User: The target is a PadR family transcriptional regulator from Eubacteriales, and the site lies on a helical surface.

Target sequence: MAEEIKEKKCACKGGNLDRFIQPIILLILAEEADTGYGVFKKMGEFSMFRESRPDATGVYRYLRIMEQRELLEQFESREAENKYKMKYRITKEGRECLANWKVTLTAYADAISELVGRMEEKEAKGYQL

Starting nanobody: QVQLVESGGGLVQAGGSLRLSCAASGSTLRGYAVGWYRQAPGKERELVAAISWSEKNIYYADSVKGRFTISRDNAKNTVYLQMNSLKPEDTAVYYCAAFSFGSDEWYWGQGTQVTVSS

Co-folded model of the target and the binder:
């Protein structure tokens, strides 16, 4: 019984950033079309994924799902004479989705700021955390 | 359960101003972020501006920065879009939309037409 009830890893040490994967992919591809590997690399430039970026397999799974949902499309890009790469680009539906993400993330920022503010209020009153 | 109604649209000459209102009923917009979107004929809908309930987080599209101002009056449960220096390319149906983090639901108004003549 007790040994079967292991403590789950506490989210306070990071993790659970999957919610932000889709809007970050959309943001990357709204700026410039890129290969799946290019998207994977650019995700690592975001501070929230610097140390905890999804592995490449996970990113490719997200890209495939987003393409199936018509947020992205693949196309053959001519890189040089007789050299072609398969790239993703954002669709009209993807740009609308990204616009909606701006609104939802605006609401998220407010909610997170409220939570942090409540913690600061307790510290100012001498409540130990 | 939130109902949004836009108003303030109309016909205006280029360089003119309009103020759009998005009034909510049925429930308060407490905890809601509100966005103004627009869609011109034959074009995709685009987000123009957004504002959080606390008013601390505000977004503007590059095409309207410096000309449009989003604001909200939480006591009146209303969000505004002040549109100055209007251009013909601002011609569109303008929609307000609200989203709450806790409900994960979107509410949309029916839209108001803005027409900017040459």
């Amino acid at each position: 019984m007790a040994e079967e009830i292991k403590e789950k890893k506490c989210a306070c040490k990071g993790g659970n950033l999957d919610r932000f994967i889709q809007p970050i992919i959309l943001l990357i591809l709204a700026e410039e079309a890129d290969t799946g590997y290019g998207v994977f690399k650019k995700m690592g430039e975001f501070s929230m994924f610097r140390e905890s970026r999804p592995d490449a397999t996970g990113v490719y799974r997200y890209l495939r799902i987003m393409e199936q949902r018509e947020l992205l499309e693949q196309f053959e890009s001519r890189e040089a004479e007789n050299k072609y790469k398969m790239k993703y680009r954002i669709t009209k539906e993807g740009r609308e989705c990204l616009a909606n993400w701006k609104v939802t993330l605006t609401a998220y920022a407010d909610a997170i700021s409220e939570l942090v503010g409540r913690m600061e209020e307790k510290e100012a009153k001498g409540y130990q955390l | 359960q939130v109902q949004l109604v836009e108003s303030g649209g109309g016909l205006v000459q280029a360089g003119g101003s309009l103020r759009l209102s998005c009034a909510a009923s049925g429930s308060t917009l407490r905890g809601y972020a509100v966005g103004w979107y627009r869609q011109a004929p034959g074009k995709e809908r685009e987000l123009v501006a957004a504002i959080s309930w606390s008013e601390k987080n505000i977004y503007y599209a590059d095409s309207v920065k410096g000309r449009f101002t989003i604001s909200r009056d939480n006591a009146k449960n209303t969000v505004y879009l002040q549109m100055n220096s209007l251009k013909p390319e601002d011609t569109a149906v303008y929609y307000c939309a609200a989203f709450s983090f806790g409900s994960d639901e979107w509410y949309w108004g029916q839209g108001t037409q803005v027409t900017v003549s040459s």

How do they meet?

Advisor: All structures and outcomes here are computed predictions, with no binding measured. Numbering runs sequentially along each chain, without an antibody scheme.

In the binder's framework, Glu44 forms a salt bridge with target Arg95, Tyr37 hydrogen-bonds to target Asn100, and Leu47 lies against target Ala99, Lys102 and Val103. Ala33 in CDR1 meets target Thr106 and Ala107, while Ser52 and Ser54 in CDR2 hydrogen-bond to target Asp110. CDR3 lays Phe99, Phe101 and Trp106 along the target from Asn100 to Ala111.

Each step is compared with the parent, the best design so far.

User: What does p.Ile51Leu/p.Ser52Asp do in CDR2?

Advisor: Predicted binding is greatly reduced, so the parent stays. Binder Ile51 only grazes target Thr106, whereas Ser52 hydrogen-bonds to target Asp110. The variant has no reliable pose. Aspartate would put a negative charge beside another, a plausible cause, though the leucine may contribute.

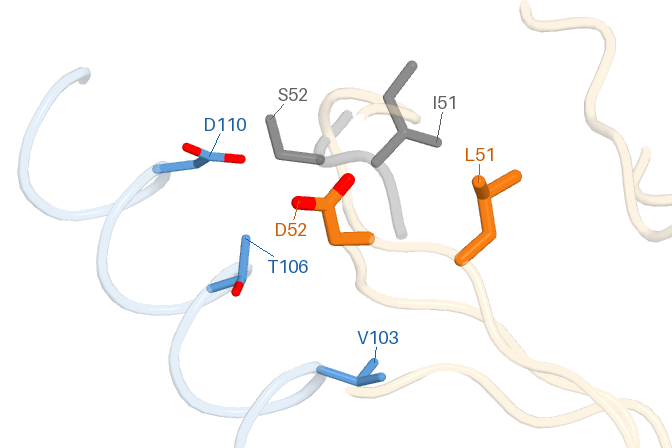
The p.Ile51Leu/p.Ser52Asp changes, with old side chains gray, new ones orange, and target Val103, Thr106 and Asp110 blue. Throughout, dashed lines are the polar contacts of just the one model drawn; a bond that most other predictions lack is treated as absent in the text.

User: And p.Ser52Asn/p.Trp53Arg?

Advisor: This reduces predicted binding and is dropped. In the parent, Trp53 brushes target Asp110 beside the Ser52 bond. Arginine might seem suited to that acid, but the variant cannot be placed with confidence. Asparagine may be too long to reproduce the serine's bond, or the loop may need its tryptophan.

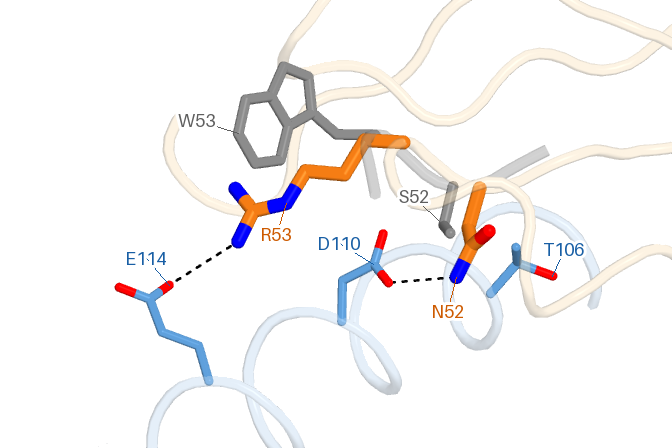
The p.Ser52Asn/p.Trp53Arg changes with target Thr106, Asp110 and Glu114.

User: What about p.Phe99Thr/p.Trp106Phe in CDR3?

Advisor: Predicted binding is improved, and this becomes the parent. Binder Phe99 rests on target Thr104 and Ala107, while its replacement meets Val103 and Thr104. Binder Phe106 keeps the tryptophan's contacts with target Asn100 and Val103 but gives up Thr104. Smaller side chains may seat the loop more easily on the helix, although neither change is tested alone.

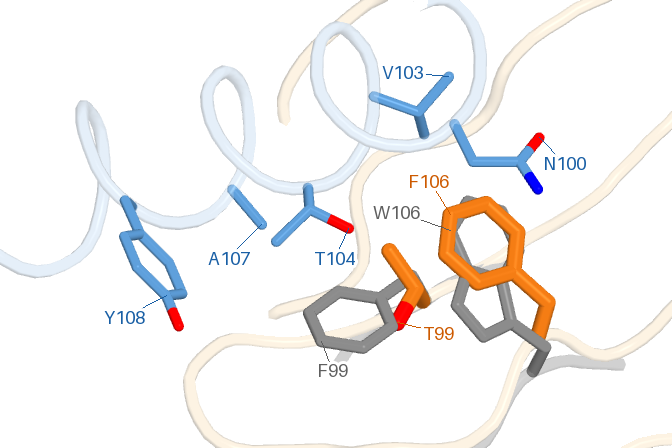
The p.Phe99Thr/p.Trp106Phe changes with target Asn100, Val103, Thr104 and Ala107.

User: How does p.Ala33Met/p.Ile51Pro fare?

Advisor: It sharply reduces predicted binding, and the parent stands. Binder Ala33 sits against target Thr106 and Ala107, where methionine may not fit. Binder Ile51 has little contact to lose, but proline could distort the strand leading into CDR2. No dependable pose emerges to separate these explanations.

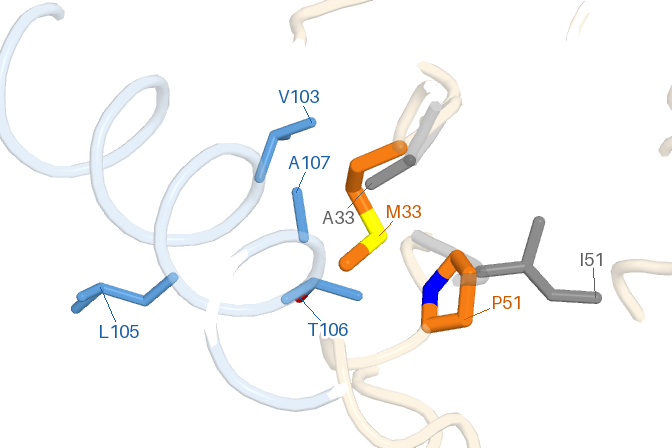
The p.Ala33Met/p.Ile51Pro variant laid onto the parent's pose, with target Val103, Thr106 and Ala107.

User: What happens with p.Asn57Lys/p.Phe106Trp?

Advisor: Predicted binding is reduced, so neither is kept. In CDR2, Asn57 hydrogen-bonds to target Asp110, whereas Lys57 lies against target Ala109. The bond from binder Ser52 to Asp110 also disappears. Trp106 touches the same target residues as the phenylalanine. Elsewhere, binder Leu47 gains contact with target Ala99, and binder Arg30 approaches the like-charged target Arg118. The lost hydrogen bonds are a plausible cost.

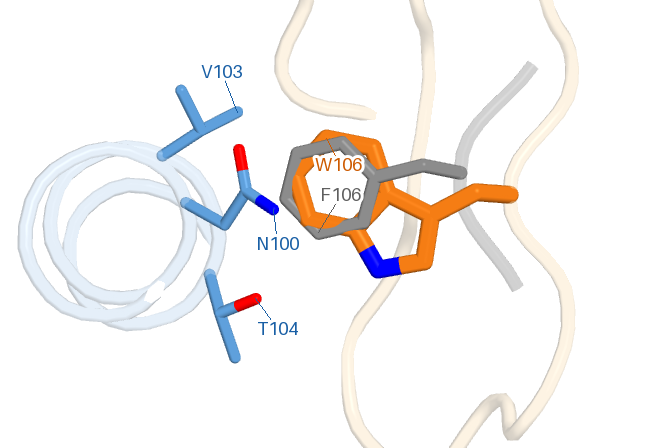
The p.Phe106Trp change with target Asn100, Val103 and Thr104.

User: And p.Ser52Asp/p.Phe101Gly?

Advisor: The reduction in predicted binding is large, and the parent remains. Glycine removes the CDR3 ring that covers target Tyr108 and Ala111, while aspartate replaces a hydrogen-bond donor to target Asp110 with a like charge. Either could explain why no trustworthy pose is found.

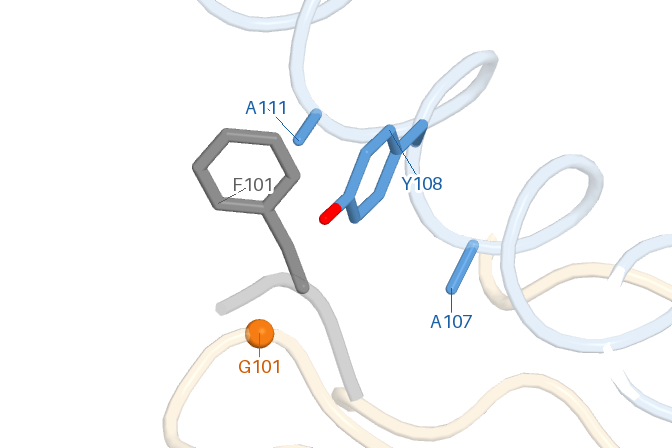
The p.Phe101Gly change laid onto the parent's pose, with target Ala107, Tyr108 and Ala111.

User: What comes of p.Thr99Trp/p.Ser100Phe?

Advisor: Predicted binding is strongly reduced, and both are discarded. Binder Thr99 nestles against target Val103 and Thr104, and binder Ser100 just reaches target Ala107. Adjacent large rings may crowd CDR3 off the helix or reshape it, but the variant's placement is too uncertain to tell.

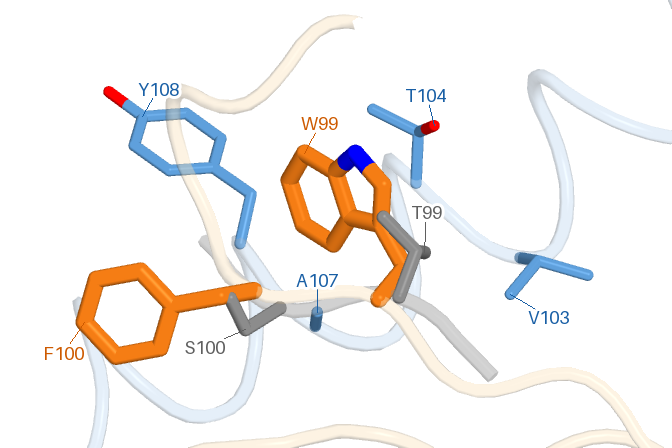
The p.Thr99Trp/p.Ser100Phe changes with target Val103, Thr104, Ala107 and Tyr108.

User: How about p.Ala33Phe/p.Ser54His?

Advisor: The pair greatly reduces predicted binding and is not kept. Phenylalanine needs far more room than binder Ala33 occupies against target Thr106 and Ala107. Histidine removes the Ser54 hydroxyl that, along with the backbone, bonds to target Asp110. Without a reliable pose, both causes remain inferences.

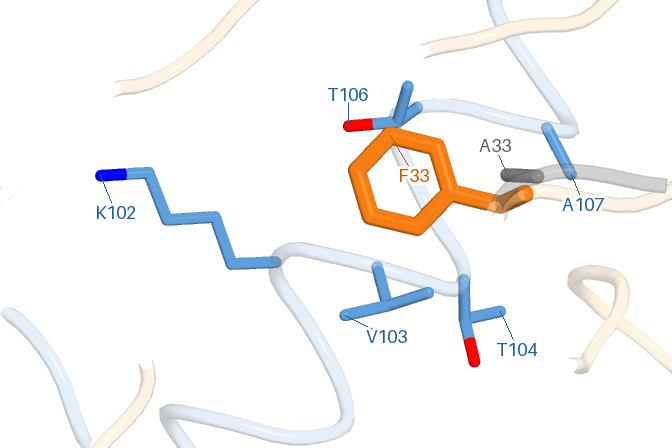
The p.Ala33Phe change laid onto the parent's pose, with target Val103, Thr106 and Ala107.

User: What does p.Ser52Tyr/p.Tyr59Ile give?

Advisor: Much reduced predicted binding, leaving the parent in place. Tyrosine keeps a hydroxyl at binder position 52, but probably carries it too far out for the serine's bond to target Asp110. Isoleucine removes the CDR2 ring resting on target Lys102 and Thr106. No convincing complex is predicted.

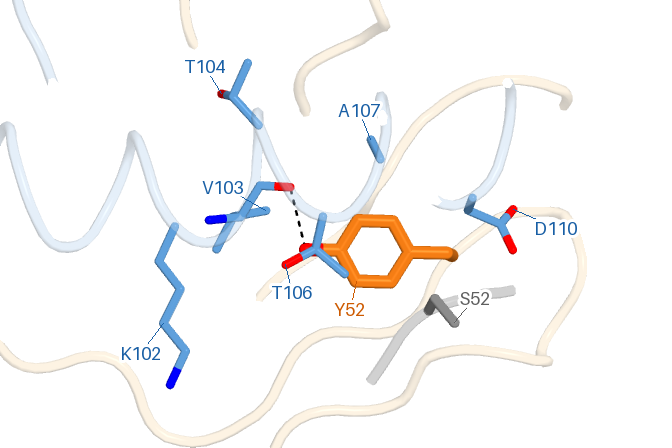
The p.Ser52Tyr change with target Val103, Thr106, Ala107 and Asp110.

User: And p.Ser52Thr/p.Phe101Val?

Advisor: Predicted binding is reduced, so the parent holds. Binder Thr52 preserves the bond to target Asp110 and also touches Thr106, while binder Ala33 and Tyr59 lose contact with that threonine. Binder Val101 meets target Ala107 and Tyr108, where the ring meets Tyr108 and Ala111. The extra methyl at 52 may displace its neighbours, though its effect is not isolated.

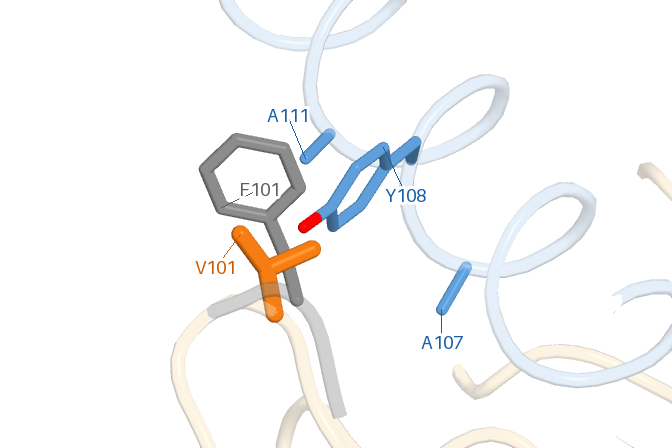
The p.Phe101Val change with target Ala107, Tyr108 and Ala111.

User: What is the effect of p.Asn57Ala/p.Phe106Tyr?

Advisor: Predicted binding is heavily reduced, and neither carries forward. Alanine cannot make binder Asn57's bond to target Asp110 and offers little surface in exchange. Tyrosine adds a hydroxyl to the ring lying on target Asn100 and Val103. With no credible pose, the contacts cannot assign the loss.

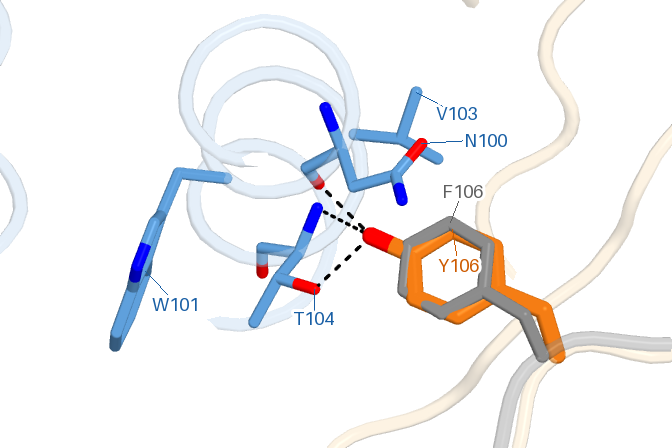
The p.Phe106Tyr change with target Asn100, Trp101, Val103 and Thr104.

User: How does p.Ile51Val/p.Asn57Trp do?

Advisor: It improves predicted binding and becomes the parent. Binder Val51, like isoleucine, only skims target Thr106. Trp57 trades the hydrogen bond to target Asp110 for packing against Ala109 and Asp110. Its broad ring may more than repay that loss, though valine could help too. The gain comes even as binder Tyr59 leaves target Thr106 and binder Arg30 nears target Arg118.

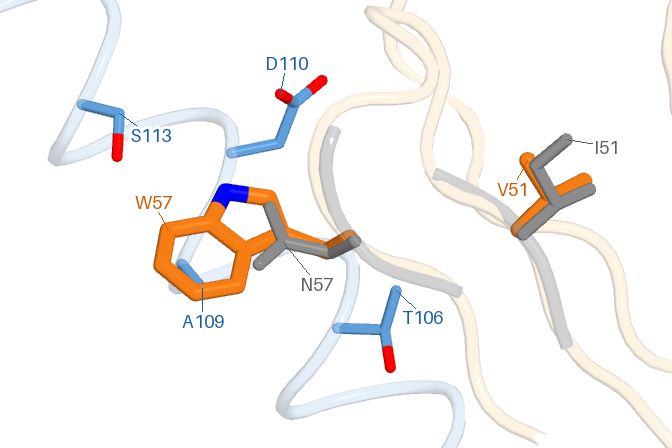
The p.Ile51Val/p.Asn57Trp changes with target Thr106, Ala109, Asp110 and Ser113.

User: What about p.Tyr59Ser/p.Phe101Val?

Advisor: Predicted binding is improved, and both join the parent. Binder Tyr59 hydrogen-bonds to and lies against target Lys102, which serine scarcely reaches. Binder Val101 keeps target Tyr108 and exchanges Ala111 for Ala107. The contacts do not readily explain the gain. The same valine accompanies a reduction when paired with Thr52, so the partner change or the background apparently matters.

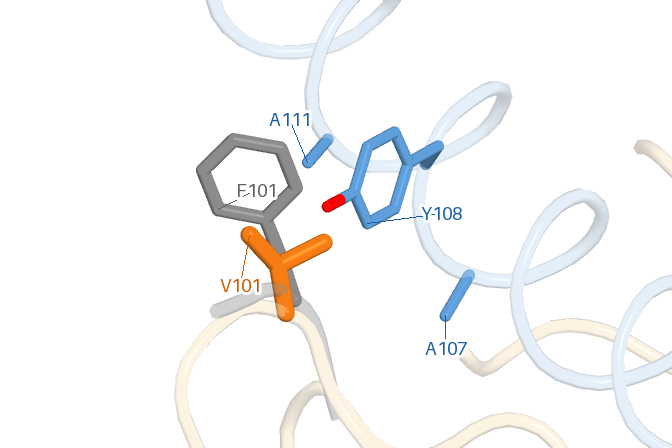
The p.Phe101Val change beside target Ala107, Tyr108 and Ala111.

User: And p.Val101Phe/p.Phe106Tyr?

Advisor: Here predicted binding is reduced, and the parent stays. Binder Phe101 returns to target Tyr108 and Ala111, leaving Ala107. Binder Tyr106 retains the packing on target Asn100 and Val103 and adds hydrogen bonds to Asn100 and Thr104. Those bonds may not repay stripping water from the hydroxyl, or valine may simply fit better at 101.

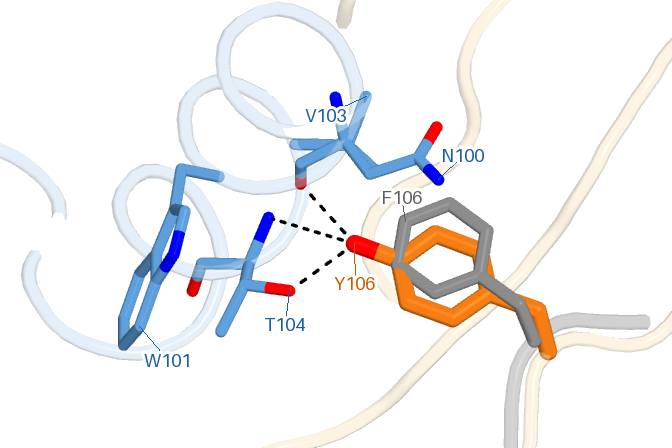
The p.Phe106Tyr change beside target Asn100, Val103 and Thr104.

User: What happens with p.Val51Phe/p.Ser52Gly?

Advisor: Predicted binding is greatly reduced, and the pair is dropped. Glycine removes the hydroxyl that bonds to target Asp110 and may loosen CDR2. Binder Val51 hardly meets target Thr106, so a ring there might instead disturb the nanobody's own packing. The variant has no well-defined pose.

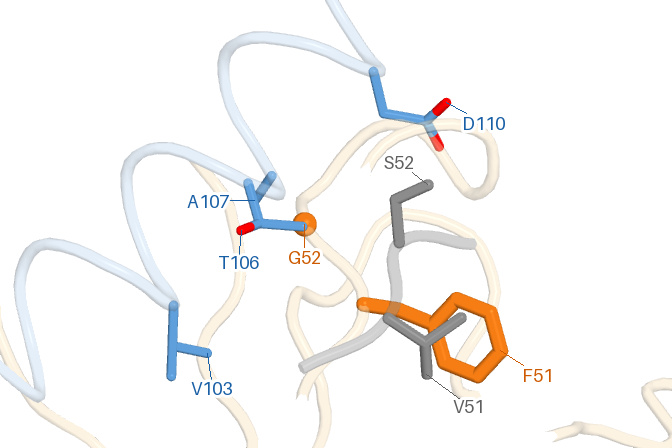
The p.Val51Phe/p.Ser52Gly variant laid onto the parent's pose, with target Thr106, Ala107 and Asp110.

User: Which design is best overall?

Advisor: The one carrying p.Ile51Val/p.Asn57Trp/p.Tyr59Ser/p.Phe99Thr/p.Phe101Val/p.Trp106Phe. Its predicted binding is greatly improved over the start, and its interface is modelled with confidence.

Final sequence: QVQLVESGGGLVQAGGSLRLSCAASGSTLRGYAVGWYRQAPGKERELVAAVSWSEKWISYADSVKGRFTISRDNAKNTVYLQMNSLKPEDTAVYYCAATSVGSDEFYWGQGTQVTVSS

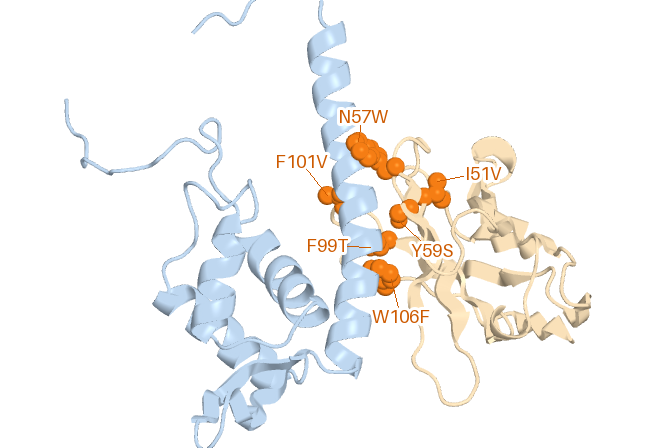
The whole final complex, with the target pale blue, the binder pale orange, and side chains that differ from the start as orange spheres.

User: What does this target want from a binder?

Advisor: The predictions favor small hydrogen-bond donors around target Asp110, supplied by binder Ser52, Ser54 and the nearby backbone, with Trp57 covering target Ala109 and Asp110. Along the helix from target Asn100 to Tyr108, they favor modest bulk on the binder: tiny Ala33, branched Thr99 and Val101, and a plain aromatic ring at 106. The framework completes the interface, with Tyr37 and Leu47 on target Val103, and Glu44 and Arg45 forming salt bridges with target Arg95 and Glu96, respectively.

Because the changes come in pairs, lessons about single positions are inferences. With that limit, the predictions argue against replacing binder Ser52, especially with an acid, and against large residues at 33, proline or phenylalanine at 51, paired bulky rings at 99 and 100, and tyrosine at 106.